# A nanobody interface on ribonuclease VapC

The site on ribonuclease VapC from Hyphomicrobiales poses a problem of mixed chemistry. Its mostly helical surface sets leucines and phenylalanines beside aspartate, glutamate and arginine, so a binder has to cover nonpolar patches without stranding charges away from water or a partner.

Target sequence: MIVLDTNVISEADKPNPNAALTQWFGRQQQQELFLCGPVVMELAYGAERYLVRSGSDRYLTTLAGLQELFRGRILDFDGRSPALTGRIRALREASGHVISVQDAMIAAICIVHGATLATRNVRDFDGLDLGLVNPFEAMA

Starting nanobody: QVQLVESGGGLVQPRGSLRLSCAASGFTVEYWTMSWYRQAPGKEREMVSTIEKYGGSTNYSDSVKGRFTISRDNAKNTVYLHMNSLKPEDTAVYYCNAHLALLQPWGQGTQVTVSS

Predicted starting complex, target first:
Amino acid sequence: MIVLDTNVISEADKPNPNAALTQWFGRQQQQELFLCGPVVMELAYGAERYLVRSGSDRYLTTLAGLQELFRGRILDFDGRSPALTGRIRALREASGHVISVQDAMIAAICIVHGATLATRNVRDFDGLDLGLVNPFEAMA
Amino acid sequence: QVQLVESGGGLVQPRGSLRLSCAASGFTVEYWTMSWYRQAPGKEREMVSTIEKYGGSTNYSDSVKGRFTISRDNAKNTVYLHMNSLKPEDTAVYYCNAHLALLQPWGQGTQVTVSS
């Protein structure tokens, strides 16, 4: 189970995606790839802002396609994840290593499900008890 | 599960016409960029035509511009390649492809043969 962060899935949808990411995706089984609620929330926010700014629903259409493609593989923000999010935020604040609410939610979902997080920003998650991979950095 | 099935190939005379179909299942063709490619014997697979997600902008290789038209029928979840003024050099296996966020499924292909 690998959860794709917003920066990973956004790059995968580009016309000419990063070469290391392309190779990494080619090694994955589709059923092992997941989204989560906070990632969908961030994509929806970006898509709605683009509609307001430009009059184009291009990214809302992309979001609809992604939700269809990942149907049954989008992890909800529920169960133990909300309280764990609060704990992660409080401990990070106390240590001087502030984490965004969105990143704390994603991390909590991954920890609760025993999932690996695929992200460009692995350092944002340092010291948390979750598996991390940076698919933008080449090689096995 | 994502699947693409091409059909409509066959033997056709020069200057003839043919319509290829690409039936998709497991995803909605409207939401994704869809392409036709072809591969002639001993040659590399080449892009023929693309229909963009959203808005349906189309693009064609120079060798087929003005002769081929890509379209889609969202109700049938199907992409078409309308081929007119066919030439012997259009002889190839034609493949449908979907650009599903780096998940790039291919169909099995359909043979088009234009008699010399």
């Amino acid at each position: 189970m690998i959860v794709l962060d917003t920066n990973v899935i956004s790059e995968a949808d580009k016309p000419n995606p990063n070469a290391a990411l392309t190779q990494w995706f080619g090694r994955q089984q589709q059923q092992e790839l997941f989204l989560c609620g906070p990632v969908v929330m961030e994509l929806a926010y970006g898509a709605e802002r683009y509609l307001v700014r430009s009059g184009s629903d291009r990214y809302l259409t992309t979001l609809a396609g992604l939700q269809e493609l990942f149907r049954g593989r989008i992890l909800d923000f529920d169960g133990r994840s909300p309280a764990l999010t609060g704990r992660i935020r409080a401990l990070r604040e106390a240590s001087g290593h502030v984490i965004s609410v969105q990143d704390a939610m994603i991390a909590a979902i991954c920890i609760v499900h025993g999932a690996t997080l695929a992200t460009r920003n692995v350092r944002d998650f340092d010291g948390l008890d979750l598996g991390l991979v940076n698919p933008f950095e080449a090689m096995a | 599960q994502v699947q693409l099935v091409e059909s409509g190939g066959g033997l056709v005379q020069p200057r003839g016409s043919l319509r290829l179909s690409c039936a998709a299942s497991g995803f909605t063709v409207e939401y994704w960029t869809m392409s036709w490619y072809r591969q002639a014997p001993g040659k590399e697979r080449e892009m023929v035509s693309t229909i963009e997600k959203y808005g349906g902008s189309t693009n064609y290789s120079d060798s087929v511009k003005g002769r081929f038209t890509i379209s889609r029928d969202n109700a049938k979840n199907t992409v078409y390649l309308h081929m007119n003024s066919l030439k012997p050099e259009d002889t190839a296996v034609y493949y449908c492809n979907a650009h599903l966020a780096l998940l790039q499924p291919w169909g099995q292909g359909t043979q088009v043969t234009v008699s010399s």

All structures and binding changes here are computed predictions, not measurements. Residues are numbered sequentially along each chain, without an antibody numbering scheme. Each candidate carries one mutation and is compared with the parent sequence, the best design up to that point.

## CDR3 and CDR2 against the helical face

Relative to the parent sequence, mutating leucine 100 to tyrosine makes the predicted interaction with the target much weaker. In the parent, this CDR3 leucine rests against the target's Leu69. The candidate has no reliable pose, so poor accommodation of the larger, hydroxyl-bearing ring is only an inference.

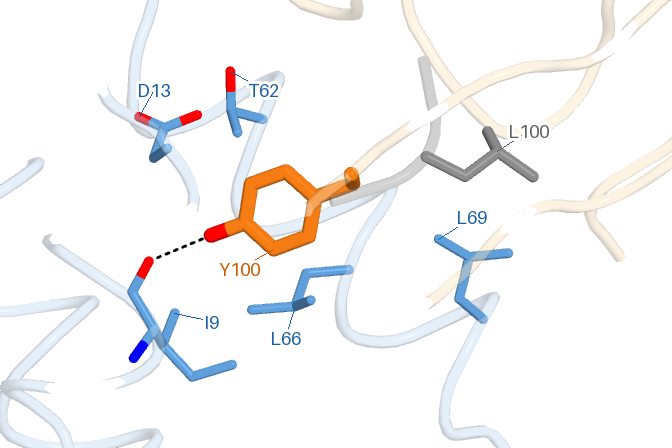
Leucine 100 (gray, the old side chain) to tyrosine (orange, the new one), with the target's Ile9, Asp13, Thr62, Leu66 and Leu69 in blue. The close-ups each come from a single predicted structure, whose polar contacts are dashed; some don't hold up in repeat predictions, and the text doesn't count them.

The verdict on tyrosine 54 to phenylalanine is poorer predicted binding. The CDR2 tyrosine hydrogen bonds to the target's Asp57 and lies against its Arg58 and Thr61. Phenylalanine keeps the ring but lacks the hydroxyl that may help it suit these polar neighbors. The candidate cannot be placed with confidence, and the parent stands.

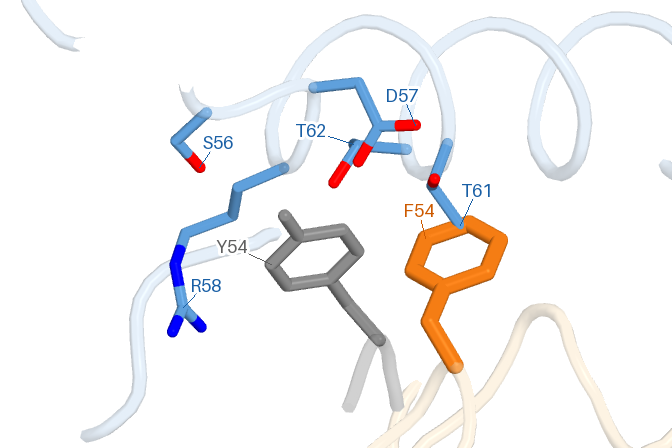
Tyrosine 54 to phenylalanine, laid onto the earlier design's pose, near the target's Asp57, Arg58, Thr61 and Thr62.

## The CDR3 loop around the target's Ala12 and Phe25

Consider leucine 102 to glycine, which raises the predicted affinity. The leucine touches the target's Ala12, Pro17, Leu21, Thr22 and Phe25, whereas glycine only grazes Ala12 and Phe25. The binder's Leu103 also leaves the target's Leu69. Lost contacts cannot explain a gain, though glycine may let the loop settle with less strain. This candidate becomes the parent sequence.

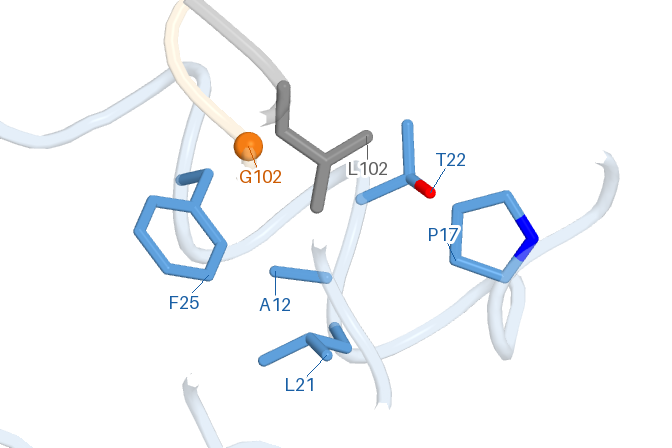
Leucine 102 to glycine beside the target's Ala12, Pro17, Leu21, Thr22 and Phe25.

The candidate bearing alanine 101 to serine is predicted to engage the target less tightly than its parent. Alanine sits lightly among the target's Ile9, Ala12, Phe25 and Leu66, while serine hydrogen bonds to the target's Asp13. That bond may not repay the cost of stripping water from a hydroxyl in largely nonpolar surroundings.

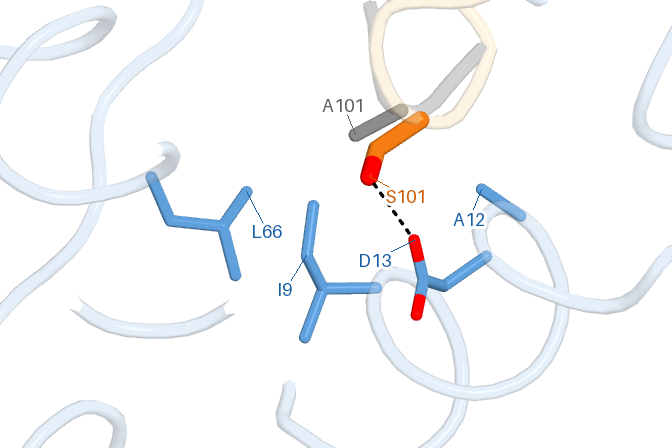
Alanine 101 to serine among the target's Ile9, Ala12, Asp13 and Leu66.

With leucine 103 mutated to phenylalanine, the nanobody is expected to bind more tightly. Leucine reaches the target's Gln30 and Leu33, and the ring adds Phe25, Leu69 and Phe70, apparently filling a hydrophobic pocket more completely. The binder's Leu100 now meets the target's Thr62, Gly65 and Leu66. In exchange, the binder's Trp32 leaves the latter two, and its Val2 leaves the target's Gln30. Phe103 is carried forward.

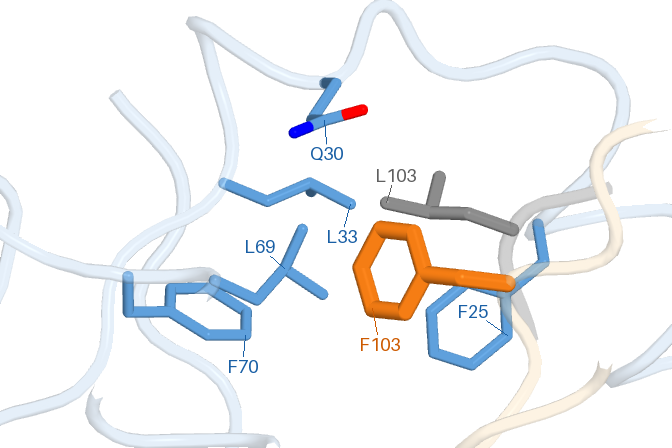
Leucine 103 to phenylalanine with the target's Phe25, Gln30, Leu33, Leu69 and Phe70.

## CDR2 and CDR1 along the target's Asp57 to Leu69 stretch

Mutating tyrosine 54 to glycine makes the predicted interaction stronger. In this parent, the tyrosine leans on the target's Asp57 and Thr61 without its earlier hydrogen bond. Glycine merely brushes Thr61, but the binder's Glu52 gains a salt bridge to the target's Arg58, and its Lys53 settles against the target's Thr61. Taken with the phenylalanine result, this suggests that a ring here benefits from a hydroxyl, but that removing it altogether lets its neighbors approach. Gly54 joins the parent sequence.

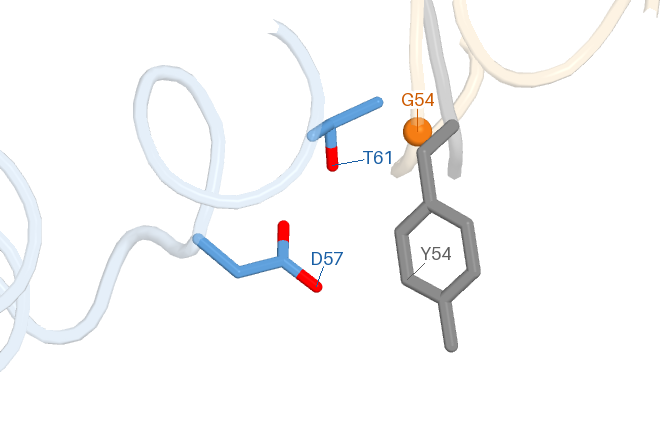
Tyrosine 54 to glycine near the target's Asp57 and Thr61.

For threonine 28 to serine, predicted binding is essentially unaffected. Both residues hydrogen bond to the target's Glu68 through backbone and side chain, so threonine's methyl group seems dispensable. The binder's His99 loses its contacts with the target's Ala12 and Asp13 at no evident cost. The parent keeps Thr28.

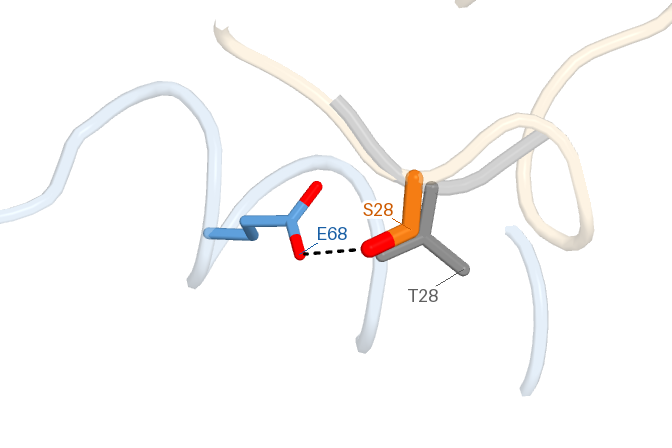
Threonine 28 to serine at the target's Glu68.

Take tryptophan 32 to phenylalanine, which lowers the modelled affinity. Tryptophan covers the target's Leu69, while the smaller ring meets Gly65 instead. The binder's Tyr31, His99 and Phe103 also lose touch with the target's Thr61, Asp13 and Phe70, respectively. The broad indole may both cover the leucine and help seat the surrounding loops.

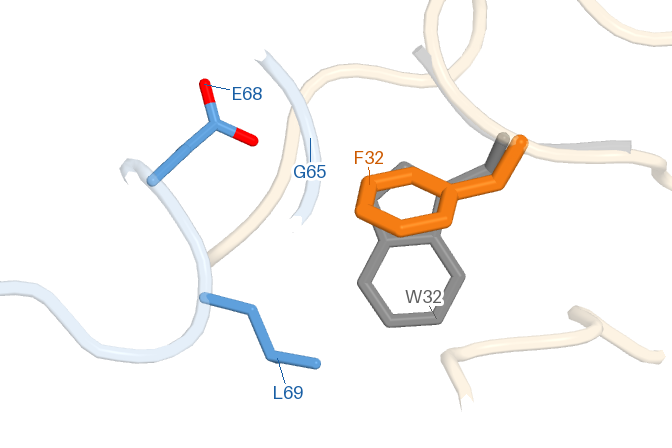
Tryptophan 32 to phenylalanine beside the target's Gly65, Glu68 and Leu69.

## CDR3 from His99 to Phe103

The nanobody bearing leucine 100 to glycine is predicted to hold the target less tightly than the parent does. Leucine's packing on the target's Thr62, Gly65 and Leu66 gives way to faint contact with Ala12 and Asp13. The binder's His99 and Gly102 lose their hydrogen bonds to the target's Ala12 backbone, and its Ala101 gains one. This rearrangement apparently fails to replace the missing side chain.

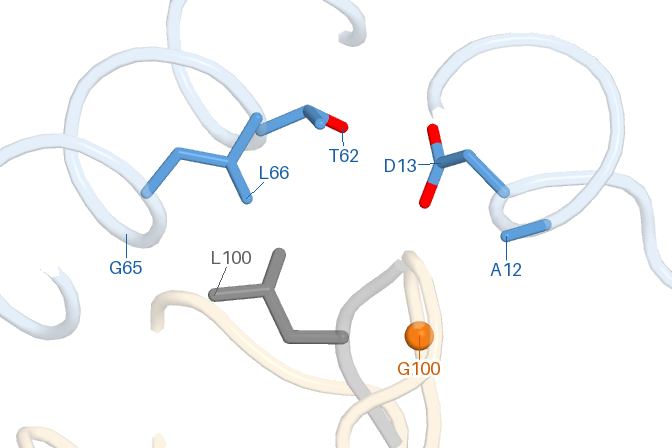
Leucine 100 to glycine with the target's Ala12, Asp13, Thr62, Gly65 and Leu66.

Once phenylalanine 103 is mutated to serine, the modelled complex is looser. The small polar side chain makes no lasting contact with the hydrophobic pocket that the ring occupies. The binder's His99 also releases the target's Ala12 and Asp13, suggesting that the ring steadies the rest of the loop.

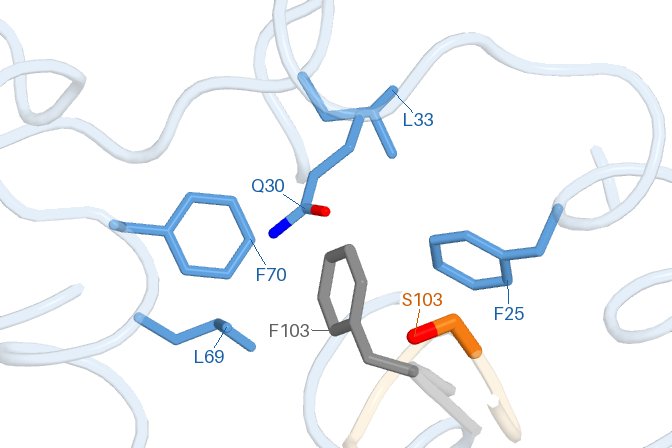
Phenylalanine 103 to serine at the target's Phe25, Gln30, Leu33, Leu69 and Phe70.

Relative to the parent sequence, histidine 99 to arginine leaves the predicted interaction about as strong. Histidine hydrogen bonds to the target's Ala12 backbone and rests on Asp13. Arginine bonds to the backbone of both Ala12 and Lys14, but the binder's Gly102 loses its own bond to Ala12. These changes may cancel, and His99 stays.

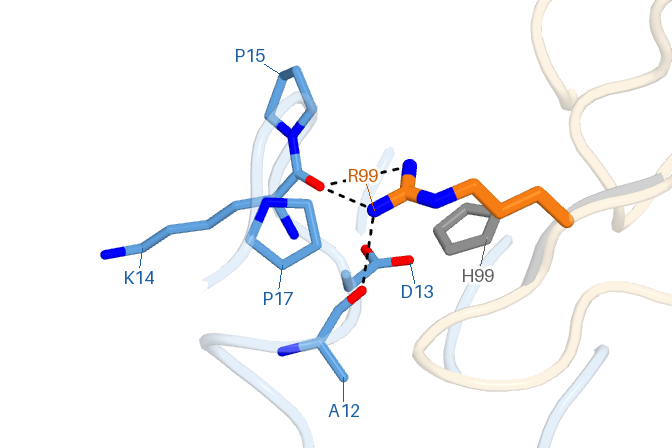
Histidine 99 to arginine near the target's Ala12, Asp13, Lys14, Pro15 and Pro17.

The result for leucine 100 to arginine is far poorer predicted binding. Leucine fits against the target's Thr62, Gly65 and Leu66, whereas the arginine candidate yields no dependable pose. A long, charged side chain is plausibly hard to bury there, even with the target's Asp13 nearby.

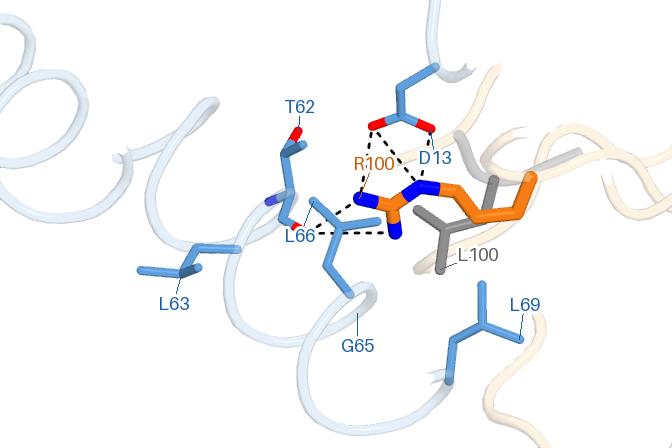
Leucine 100 to arginine among the target's Asp13, Thr62, Leu63, Gly65, Leu66 and Leu69.

Consider leucine 100 to alanine, which sharply lowers the predicted affinity. Alanine gives up leucine's packing and only skims the target's Leu69. The binder's Trp32 shifts from that residue to the target's Gly65 and Leu66, and its Ala101 loses a backbone hydrogen bond to the target's Asp13. Being nonpolar seems insufficient without leucine's size and shape. The contacts do not clearly explain why alanine fares worse than glycine.

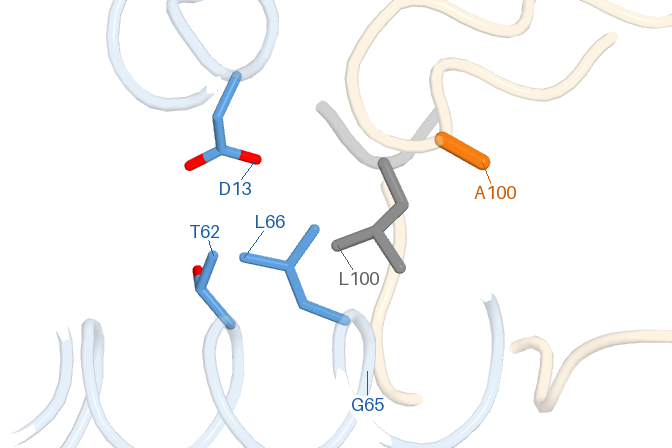
Leucine 100 to alanine with the target's Asp13, Thr62, Gly65 and Leu66.

The candidate bearing glycine 102 to arginine is expected to bind less tightly than its parent. In this parent, glycine forms a backbone-to-backbone hydrogen bond with the target's Ala12. Arginine instead lies against Ala12, Pro17 and Phe25, and the binder's His99 loses its hold on the target's Ala12 and Asp13. As with leucine at this position, bulk appears to hinder the loop despite adding contacts.

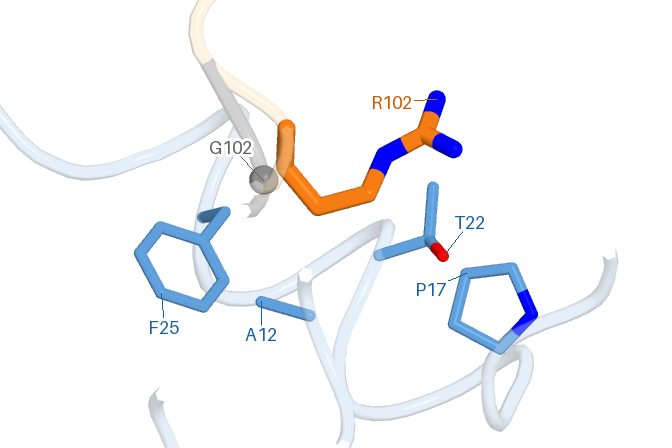
Glycine 102 to arginine beside the target's Ala12, Pro17, Thr22 and Phe25.

With phenylalanine 103 mutated to glycine, the nanobody is predicted to bind far more loosely. Only a slight touch on the target's Phe25 remains of the ring's packing, and the binder's Leu100 leaves the target's Thr62 and Gly65. An empty pocket and a more flexible loop could both contribute.

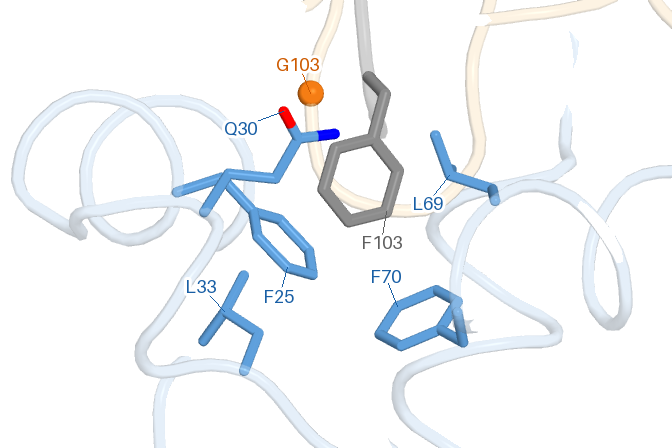
Phenylalanine 103 to glycine at the target's Phe25, Gln30, Leu33, Leu69 and Phe70.

## The assembled interface

The best design combines tyrosine 54 to glycine, leucine 102 to glycine and leucine 103 to phenylalanine. Its interface is modelled with confidence, and its predicted binding is far stronger than that of the starting nanobody.

Final sequence: QVQLVESGGGLVQPRGSLRLSCAASGFTVEYWTMSWYRQAPGKEREMVSTIEKGGGSTNYSDSVKGRFTISRDNAKNTVYLHMNSLKPEDTAVYYCNAHLAGFQPWGQGTQVTVSS

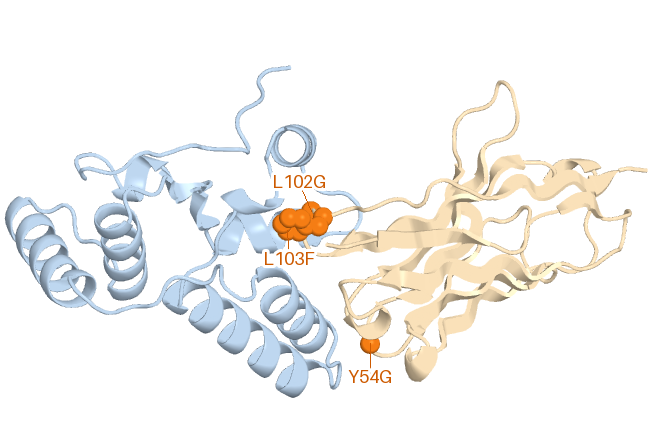
The whole final complex, with the target pale blue, the binder pale orange and side chains that differ from the start as orange spheres.

The predictions favor a binder built on well-fitted hydrophobic side chains. Phe103 fills the pocket lined by the target's Phe25, Gln30, Leu33, Leu69 and Phe70. The binder's Leu100 fits against the target's Thr62, Gly65 and Leu66, and its Trp32 covers the target's Leu69. Shrinking any of them is disfavored, as is tyrosine or arginine at binder position 100.

Around these anchors, the predictions favor small residues: alanine over serine at binder position 101, and glycine over the bulky side chains tried at 54 and 102. In the final model, the binder's Glu52 and Lys53 form salt bridges with the target's Arg58 and Asp13, respectively, although neither is tested by mutation and Lys53 also sits near the like charge of Arg58. Hydrogen bond donors offer some latitude, with threonine or serine at binder position 28 facing the target's Glu68, and histidine or arginine at 99 facing its Ala12 backbone. Avoid adding bulk or a polar group merely to gain a contact, since the predictions favor the fit of the whole loop.